Scientist: This site on a Pseudomonas response regulator mixes exposed hydrophobic side chains with charged and polar groups. How can a binder cover the greasy parts without stranding polar atoms away from water?

The target sequence is: MTEHKVAILLIEDDIATQILVRDVLECSGYTCTTVGSAEAGMRLLEAFKPALILLDINLPGMDGVTAARQLKSAPQTRSIKLIGMSAHALINEISQIETADFDDFITKPFSYKALLQVVEAQLAKS

The starting minibinder, 63 residues long, is: MEEIVKELSKILSDEEFEYAARAFRRYIKRKLRNGGGSLSPEEFEFYFLFLQYYYERIRRKNQ

Colleague: The structures and binding outcomes here are all computed, not measured. Each variant carries substitutions in the binder and is compared with the current lead, initially the starting design.

Scientist: Binder Leu32 touches target Asp23, Val24, Cys27 and Tyr112, while Phe48 meets target Ala16, Thr17 and Leu20. Which direction does binding move with Leu32Trp and Phe48Ser?

Colleague: Downward, in the prediction. No reliable binding arrangement emerges. Tryptophan may crowd its neighbours, or serine may cover too little surface, but their effects cannot be separated.

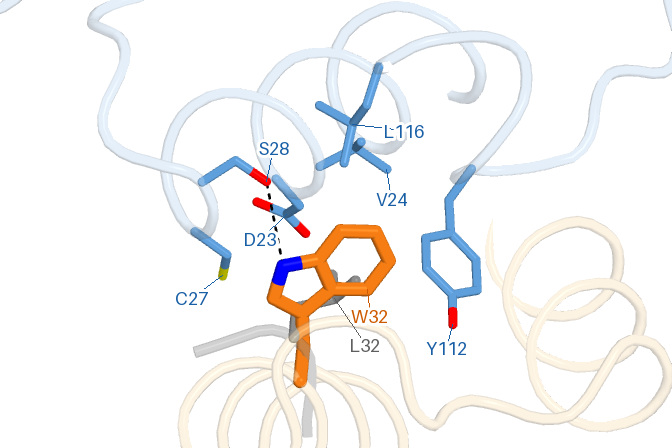
Leu32Trp is shown near target Asp23, Val24, Cys27 and Tyr112, with the old side chain gray, the new one orange and target residues blue. In every panel, a dashed line is a polar contact in that particular model; the text goes by what most predictions agree on, which may be fewer bonds.

Scientist: Binder Phe44 rests against target Leu20, Val24, Ser111 and Tyr112. Could Phe44Ala boost binding?

Colleague: No, predicted binding drops sharply, and the binder's placement becomes uncertain. Removing the ring probably leaves a hydrophobic gap where two stretches of the target meet.

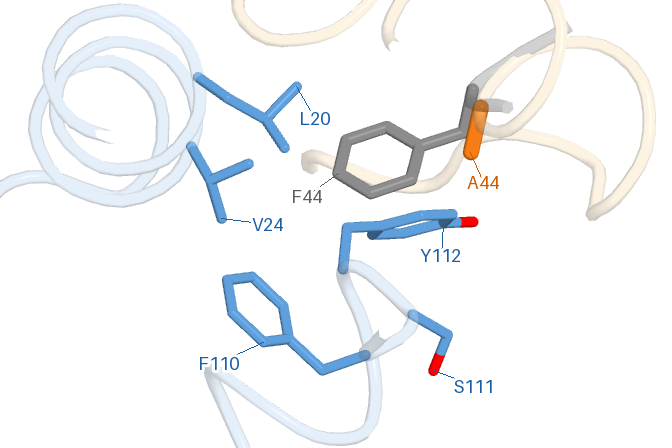
Phe44Ala is overlaid on the earlier design's pose, near target Leu20, Val24 and Tyr112.

Scientist: The binder's loop residue Gly36 hydrogen-bonds through its backbone to target Tyr112. Its Tyr47 touches target Leu20 and hydrogen-bonds to Asp23. In what direction, if any, would Gly36Lys with Tyr47Trp move binding?

Colleague: Downward, by the computation, with no dependable contacts to inspect. Losing the tyrosine hydroxyl or changing the loop's preferred shape could be responsible.

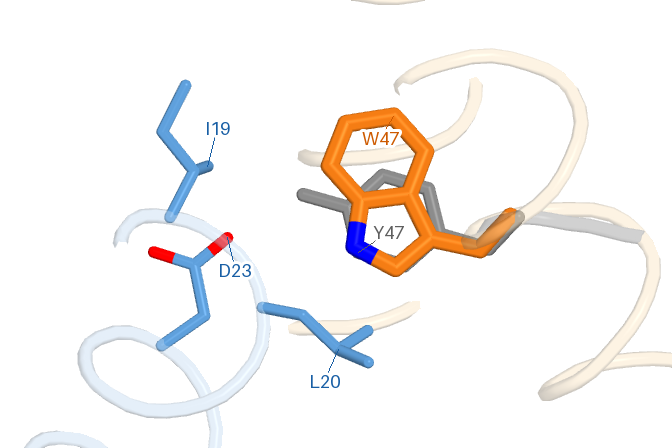
Tyr47Trp is shown beside target Ile19, Leu20 and Asp23.

Scientist: In the binder's third helix, Pro41 has no consistent partner, and Tyr55 touches target Ile15 and Ile19. Following Pro41Glu and Tyr55Leu, how does the binder compare with the current lead?

Colleague: It is predicted to bind better and becomes the current lead. Glu41 reaches target Ser111 and Tyr112, and Leu55 sits against target Ile15 and Ala16. Binder Arg25 loses target Ile19, and binder Leu32 loses target Asp23. The added reach may help, though either substitution could account for the gain.

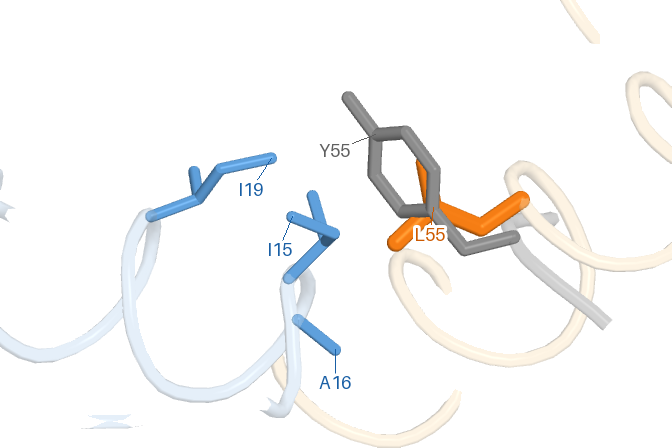
Tyr55Leu is shown with target Ile15, Ala16 and Ile19.

Scientist: Binder Phe48 now lies against target Ala16 and Leu20. Describe the change in predicted affinity from Phe48Trp.

Colleague: Predicted affinity falls. Tryptophan hydrogen-bonds to target Thr17 and touches Leu20, Pro109 and Phe110, but binder Glu41 loses target Tyr112. Accommodating the larger ring may shift the helix, costing more than the new contacts repay.

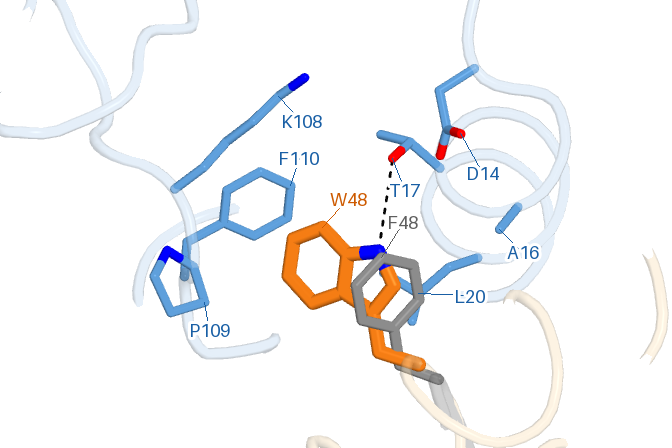
Phe48Trp is shown among target Thr17, Leu20, Pro109 and Phe110.

Scientist: The binder's loop residue Leu39 leans on target Tyr112 and makes a backbone hydrogen bond to it. Could you help me understand how Leu39Pro affects recognition?

Colleague: Predicted recognition suffers badly, and no convincing complex forms. Proline lacks an amide hydrogen and restricts the backbone, so it may spoil the loop's fit around that tyrosine.

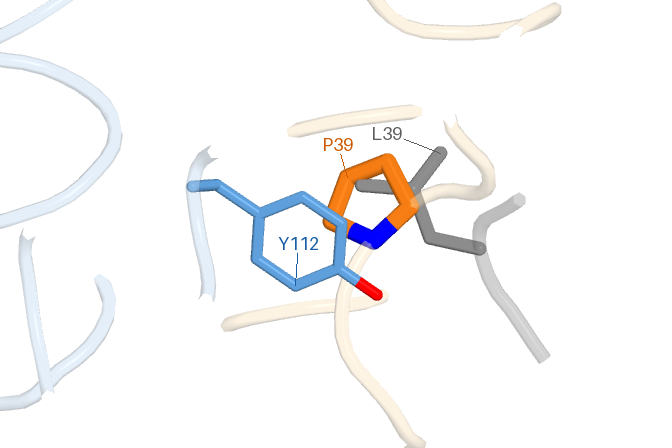
Leu39Pro is overlaid on the earlier design's pose, beside target Tyr112.

Scientist: Binder Tyr47 still contacts target Leu20 and Asp23. Which way does binding move with Tyr47Pro?

Colleague: Steeply downward in the prediction, with no trustworthy placement. Proline probably distorts the third helix, besides removing both the ring and its hydroxyl.

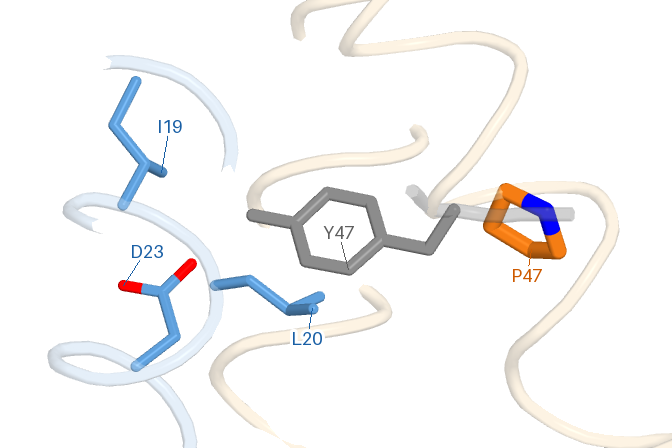
Tyr47Pro is overlaid on the earlier design's pose, near target Ile19, Leu20 and Asp23.

Scientist: Binder Phe44 covers target Leu20, Val24, Ser111 and Tyr112, and Phe48 covers target Ala16 and Leu20. Could Phe44Asp with Phe48Leu strengthen binding?

Colleague: No, it is expected to weaken binding greatly. The complex is unresolved, but burying a carboxylate against hydrophobic residues is usually costly. That suspicion fits Phe44Ala, although Leu48 may contribute.

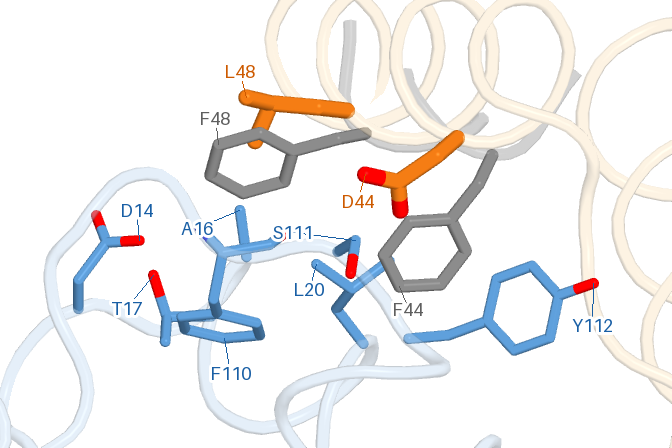
Phe44Asp and Phe48Leu are overlaid on the earlier design's pose, near target Ala16, Leu20 and Tyr112.

Scientist: Binder Leu39 and Phe44 both touch target Tyr112, with Phe44 also on the Leu20 and Val24 patch. Where, if anywhere, would Leu39Phe with Phe44Tyr move binding?

Colleague: Far downward, as modelled, and the binder finds no clear seat. These substitutions look mild, but a snug site may have no room for an extra ring or no partner for a buried hydroxyl.

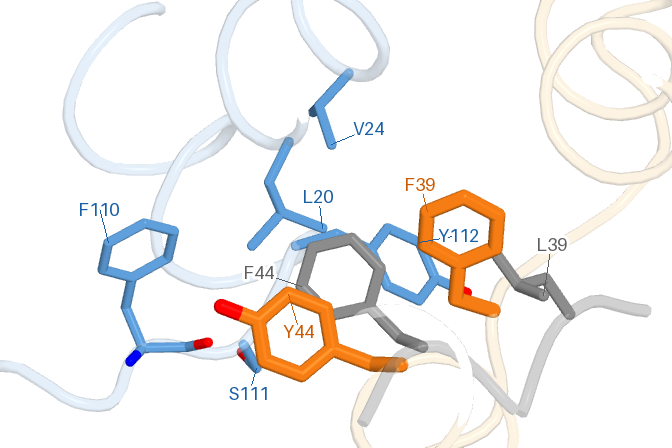
Phe44Tyr and Leu39Phe are overlaid on the earlier design's pose, near target Leu20, Val24 and Tyr112.

Scientist: Binder Phe48 touches target Ala16 and Leu20, and Leu51 touches target Ile19 and Leu20. After Phe48Arg and Leu51Thr, how does binding compare?

Colleague: It is predicted to be better, and both substitutions carry forward. Arg48 lies against target Leu20 and Pro109, and Thr51 against target Ala16 and Ile19. Binder Phe44 loses target Ser111, while binder Glu41 gains hydrogen bonds to that serine and to the backbone of target Tyr112 and Lys113. The pair may let the helix settle where its glutamate fits better.

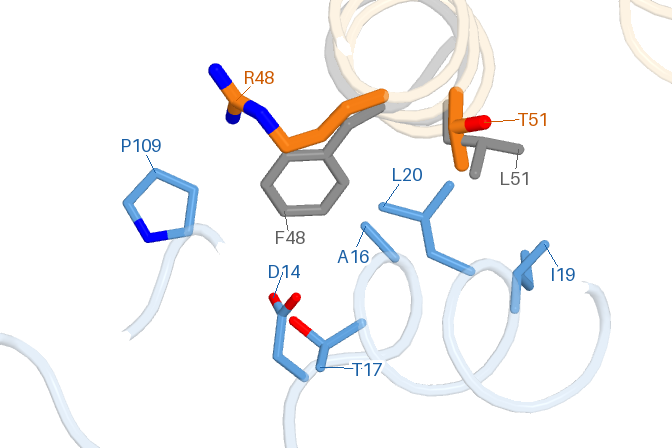
Leu51Thr and Phe48Arg are shown with target Ala16, Ile19, Leu20 and Pro109.

Scientist: Binder Arg25 forms a salt bridge with target Asp23, and binder Leu39 holds target Tyr112. I wonder what Arg25Tyr with Leu39Lys does to recognition.

Colleague: Computed recognition suffers heavily, leaving no credible bound structure. The salt bridge is no longer possible, and a charge replaces a hydrophobic contact; either could matter.

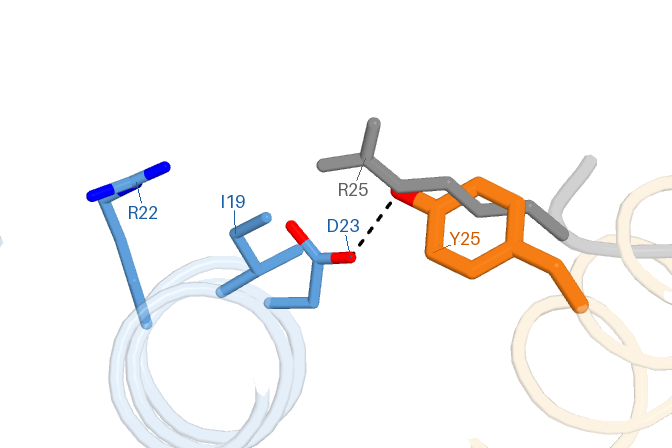
Arg25Tyr is shown near target Ile19, Arg22 and Asp23.

Scientist: Binder Gly36 has its backbone hydrogen bond to target Tyr112. Which direction does binding take with Gly36Pro?

Colleague: Upward, in the prediction, so Pro36 joins the current lead. The same hydrogen bond remains, so contacts alone don't explain the gain. Proline may stiffen the loop in a shape that already suits binding.

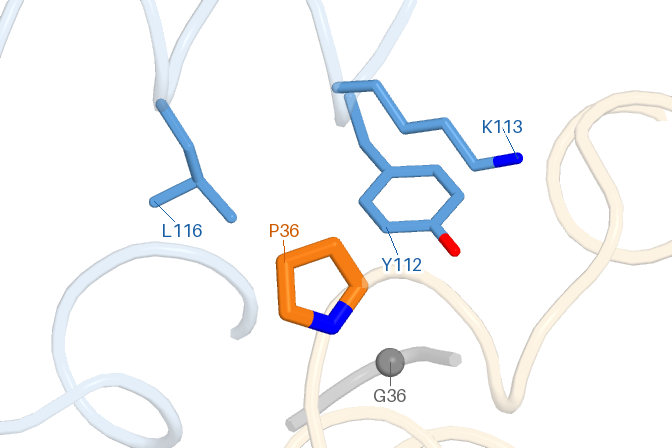
Gly36Pro is shown beside target Tyr112, Lys113 and Leu116.

Scientist: Binder Arg25, Lys29 and Tyr47 all meet target Asp23, with Lys29 also touching target Cys27 and Tyr47 target Leu20. Could Arg25His, Lys29Met and Tyr47Trp boost affinity?

Colleague: No, predicted affinity falls a long way. All three still meet Asp23, but His25 offers a hydrogen bond in place of the salt bridge, and Trp47 loses tyrosine's hydrogen bond. Binder Pro36 gains target Leu116, while binder Arg33 and Phe44 lose target Cys27 and Val24, respectively. The aspartate is probably left covered with too little polar compensation.

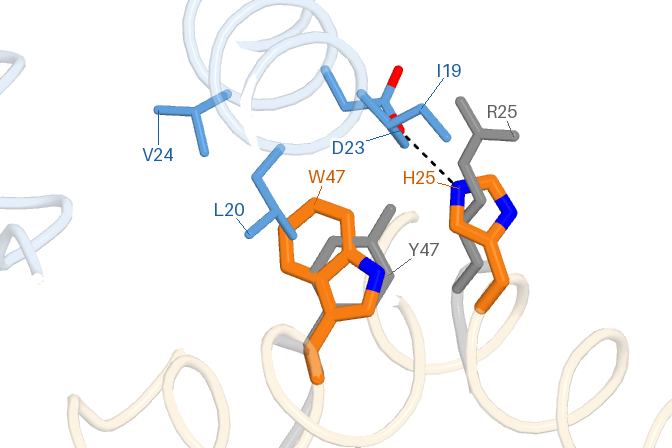
Tyr47Trp and Arg25His are shown with target Leu20, Asp23 and Val24.

Scientist: Binder Arg33 touches target Cys27, Leu39 holds target Tyr112, and Glu41 hydrogen-bonds along target Ser111 to Lys113. In what direction, if any, would Arg33Ile, Leu39Tyr and Glu41Trp move binding?

Colleague: Sharply downward, by the computation. No reliable arrangement shows why, though losing the glutamate's hydrogen bonds and crowding target Tyr112 are both plausible.

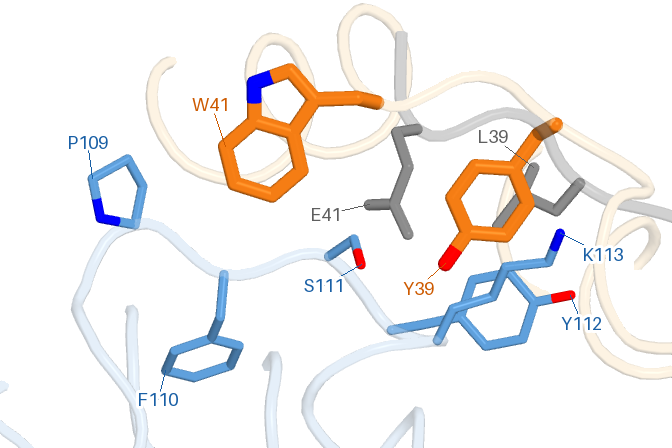
Glu41Trp and Leu39Tyr are shown near target Ser111, Tyr112 and Lys113.

Scientist: Binder Arg48 touches target Leu20 and Pro109. Thr51 and Leu55 share target Ala16 and Ile19, and Leu55 also reaches target Ile15. Following Arg48Met, Thr51Ala and Leu55Tyr, how does the variant compare?

Colleague: It is predicted to bind much worse. Tyr55 keeps leucine's partners, but Met48 and Ala51 touch only target Leu20, and binder Pro36 loses its hydrogen bond to target Tyr112. Thinner support along the helix may unsettle the loop too.

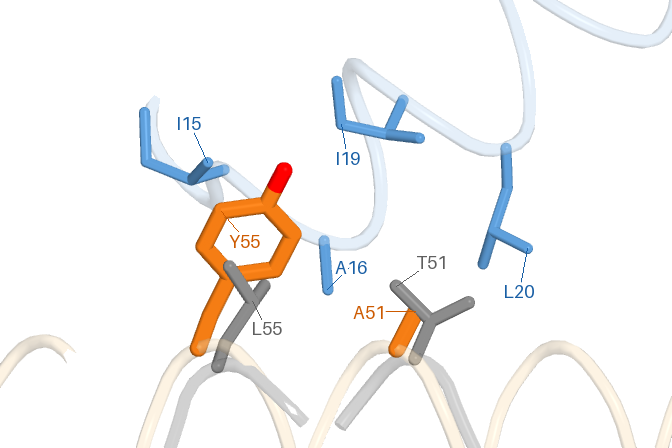
Leu55Tyr and Thr51Ala are shown with target Ile15, Ala16, Ile19 and Leu20.

Scientist: Binder Glu41 hydrogen-bonds to target Ser111 and the backbone of Tyr112 and Lys113. Describe the change in predicted affinity from Glu41Gln.

Colleague: Predicted affinity falls steeply. Gln41 merely touches the serine, and the hydrogen bonds vanish. Size hardly changes, so the carboxylate is probably what matters: it suits the exposed backbone NH groups at the start of a target helix.

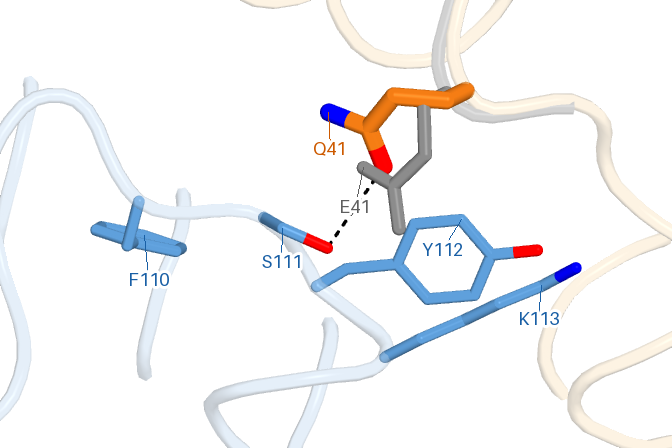
Glu41Gln is shown beside target Ser111, Tyr112 and Lys113.

Scientist: Binder Ala21 has no regular partner, Lys29 touches target Asp23 and Cys27, and Gln52 grazes target Ala16. Can you explain the effect of Ala21Tyr, Lys29Arg and Gln52Leu on recognition?

Colleague: Modelled recognition improves, making this the current lead. Arg29 keeps lysine's contacts and adds a salt bridge to target Asp23, which binder Leu32 also touches again. Tyr21 and Leu52 only brush target Ile19 and Ala16, respectively. The salt bridge is a plausible cause, but no variant isolates it.

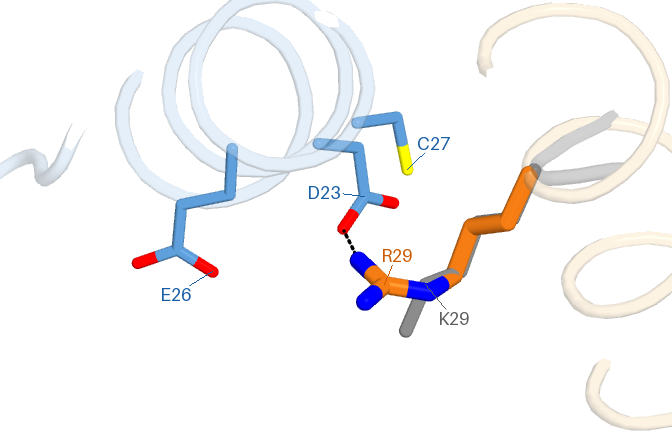
Lys29Arg is shown with target Asp23, Glu26 and Cys27.

Scientist: Alongside that Arg29 salt bridge, binder Leu32 contacts target Asp23, Val24, Cys27 and Tyr112. Which direction does binding move with Arg29Gln and Leu32Met?

Colleague: Downward, in the prediction. Gln29 trades the salt bridge for a hydrogen bond, and Met32 misses target Tyr112. Binder Glu41 also loses its hydrogen bond to target Ser111 and its packing against Lys113. Weaker charge pairing and a looser fit may both contribute.

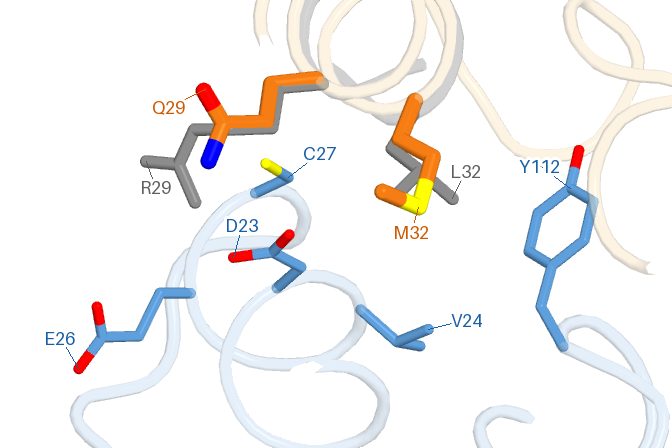
Leu32Met and Arg29Gln are shown near target Asp23, Val24, Cys27 and Tyr112.

Scientist: Which design comes out best overall?

Colleague: The one carrying Ala21Tyr, Lys29Arg, Gly36Pro, Pro41Glu, Phe48Arg, Leu51Thr, Gln52Leu and Tyr55Leu. It is predicted to bind far better than the starting design, with a confidently modelled interface.

Its sequence is: MEEIVKELSKILSDEEFEYAYRAFRRYIRRKLRNGPGSLSEEEFEFYRLFTLYYLERIRRKNQ

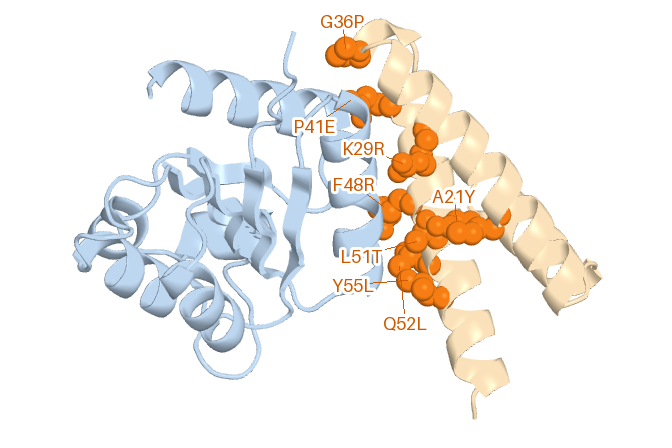
The whole final complex is shown with the target pale blue, the binder pale orange and side chains that differ from the start as orange spheres.

Scientist: So what does this target want from a binder?

Colleague: The predictions favor a hydrophobic centre with well-matched polar groups around it. Binder Phe44 and Leu32 cover the patch formed by target Leu20, Val24 and Tyr112, while binder Pro36 and Leu39 hold that tyrosine through backbone hydrogen bonds. Binder Glu41 supplies a carboxylate for target Ser111 to Lys113. Target Asp23 appears best served by positive charges and a hydroxyl, from binder Arg25, Arg29 and Tyr47. Binder Arg48, Thr51 and Leu55 line the surface from target Pro109 to Ile15, although each arrives with another substitution and their individual worth is uncertain.

In the binder, the predictions argue against removing the ring at 44, neutralising 41, placing tryptophan at 48, or putting proline at 39 or 47. Combined substitutions also caution against aromatic or charged side chains at 39, and against stripping target Asp23 of its polar partners.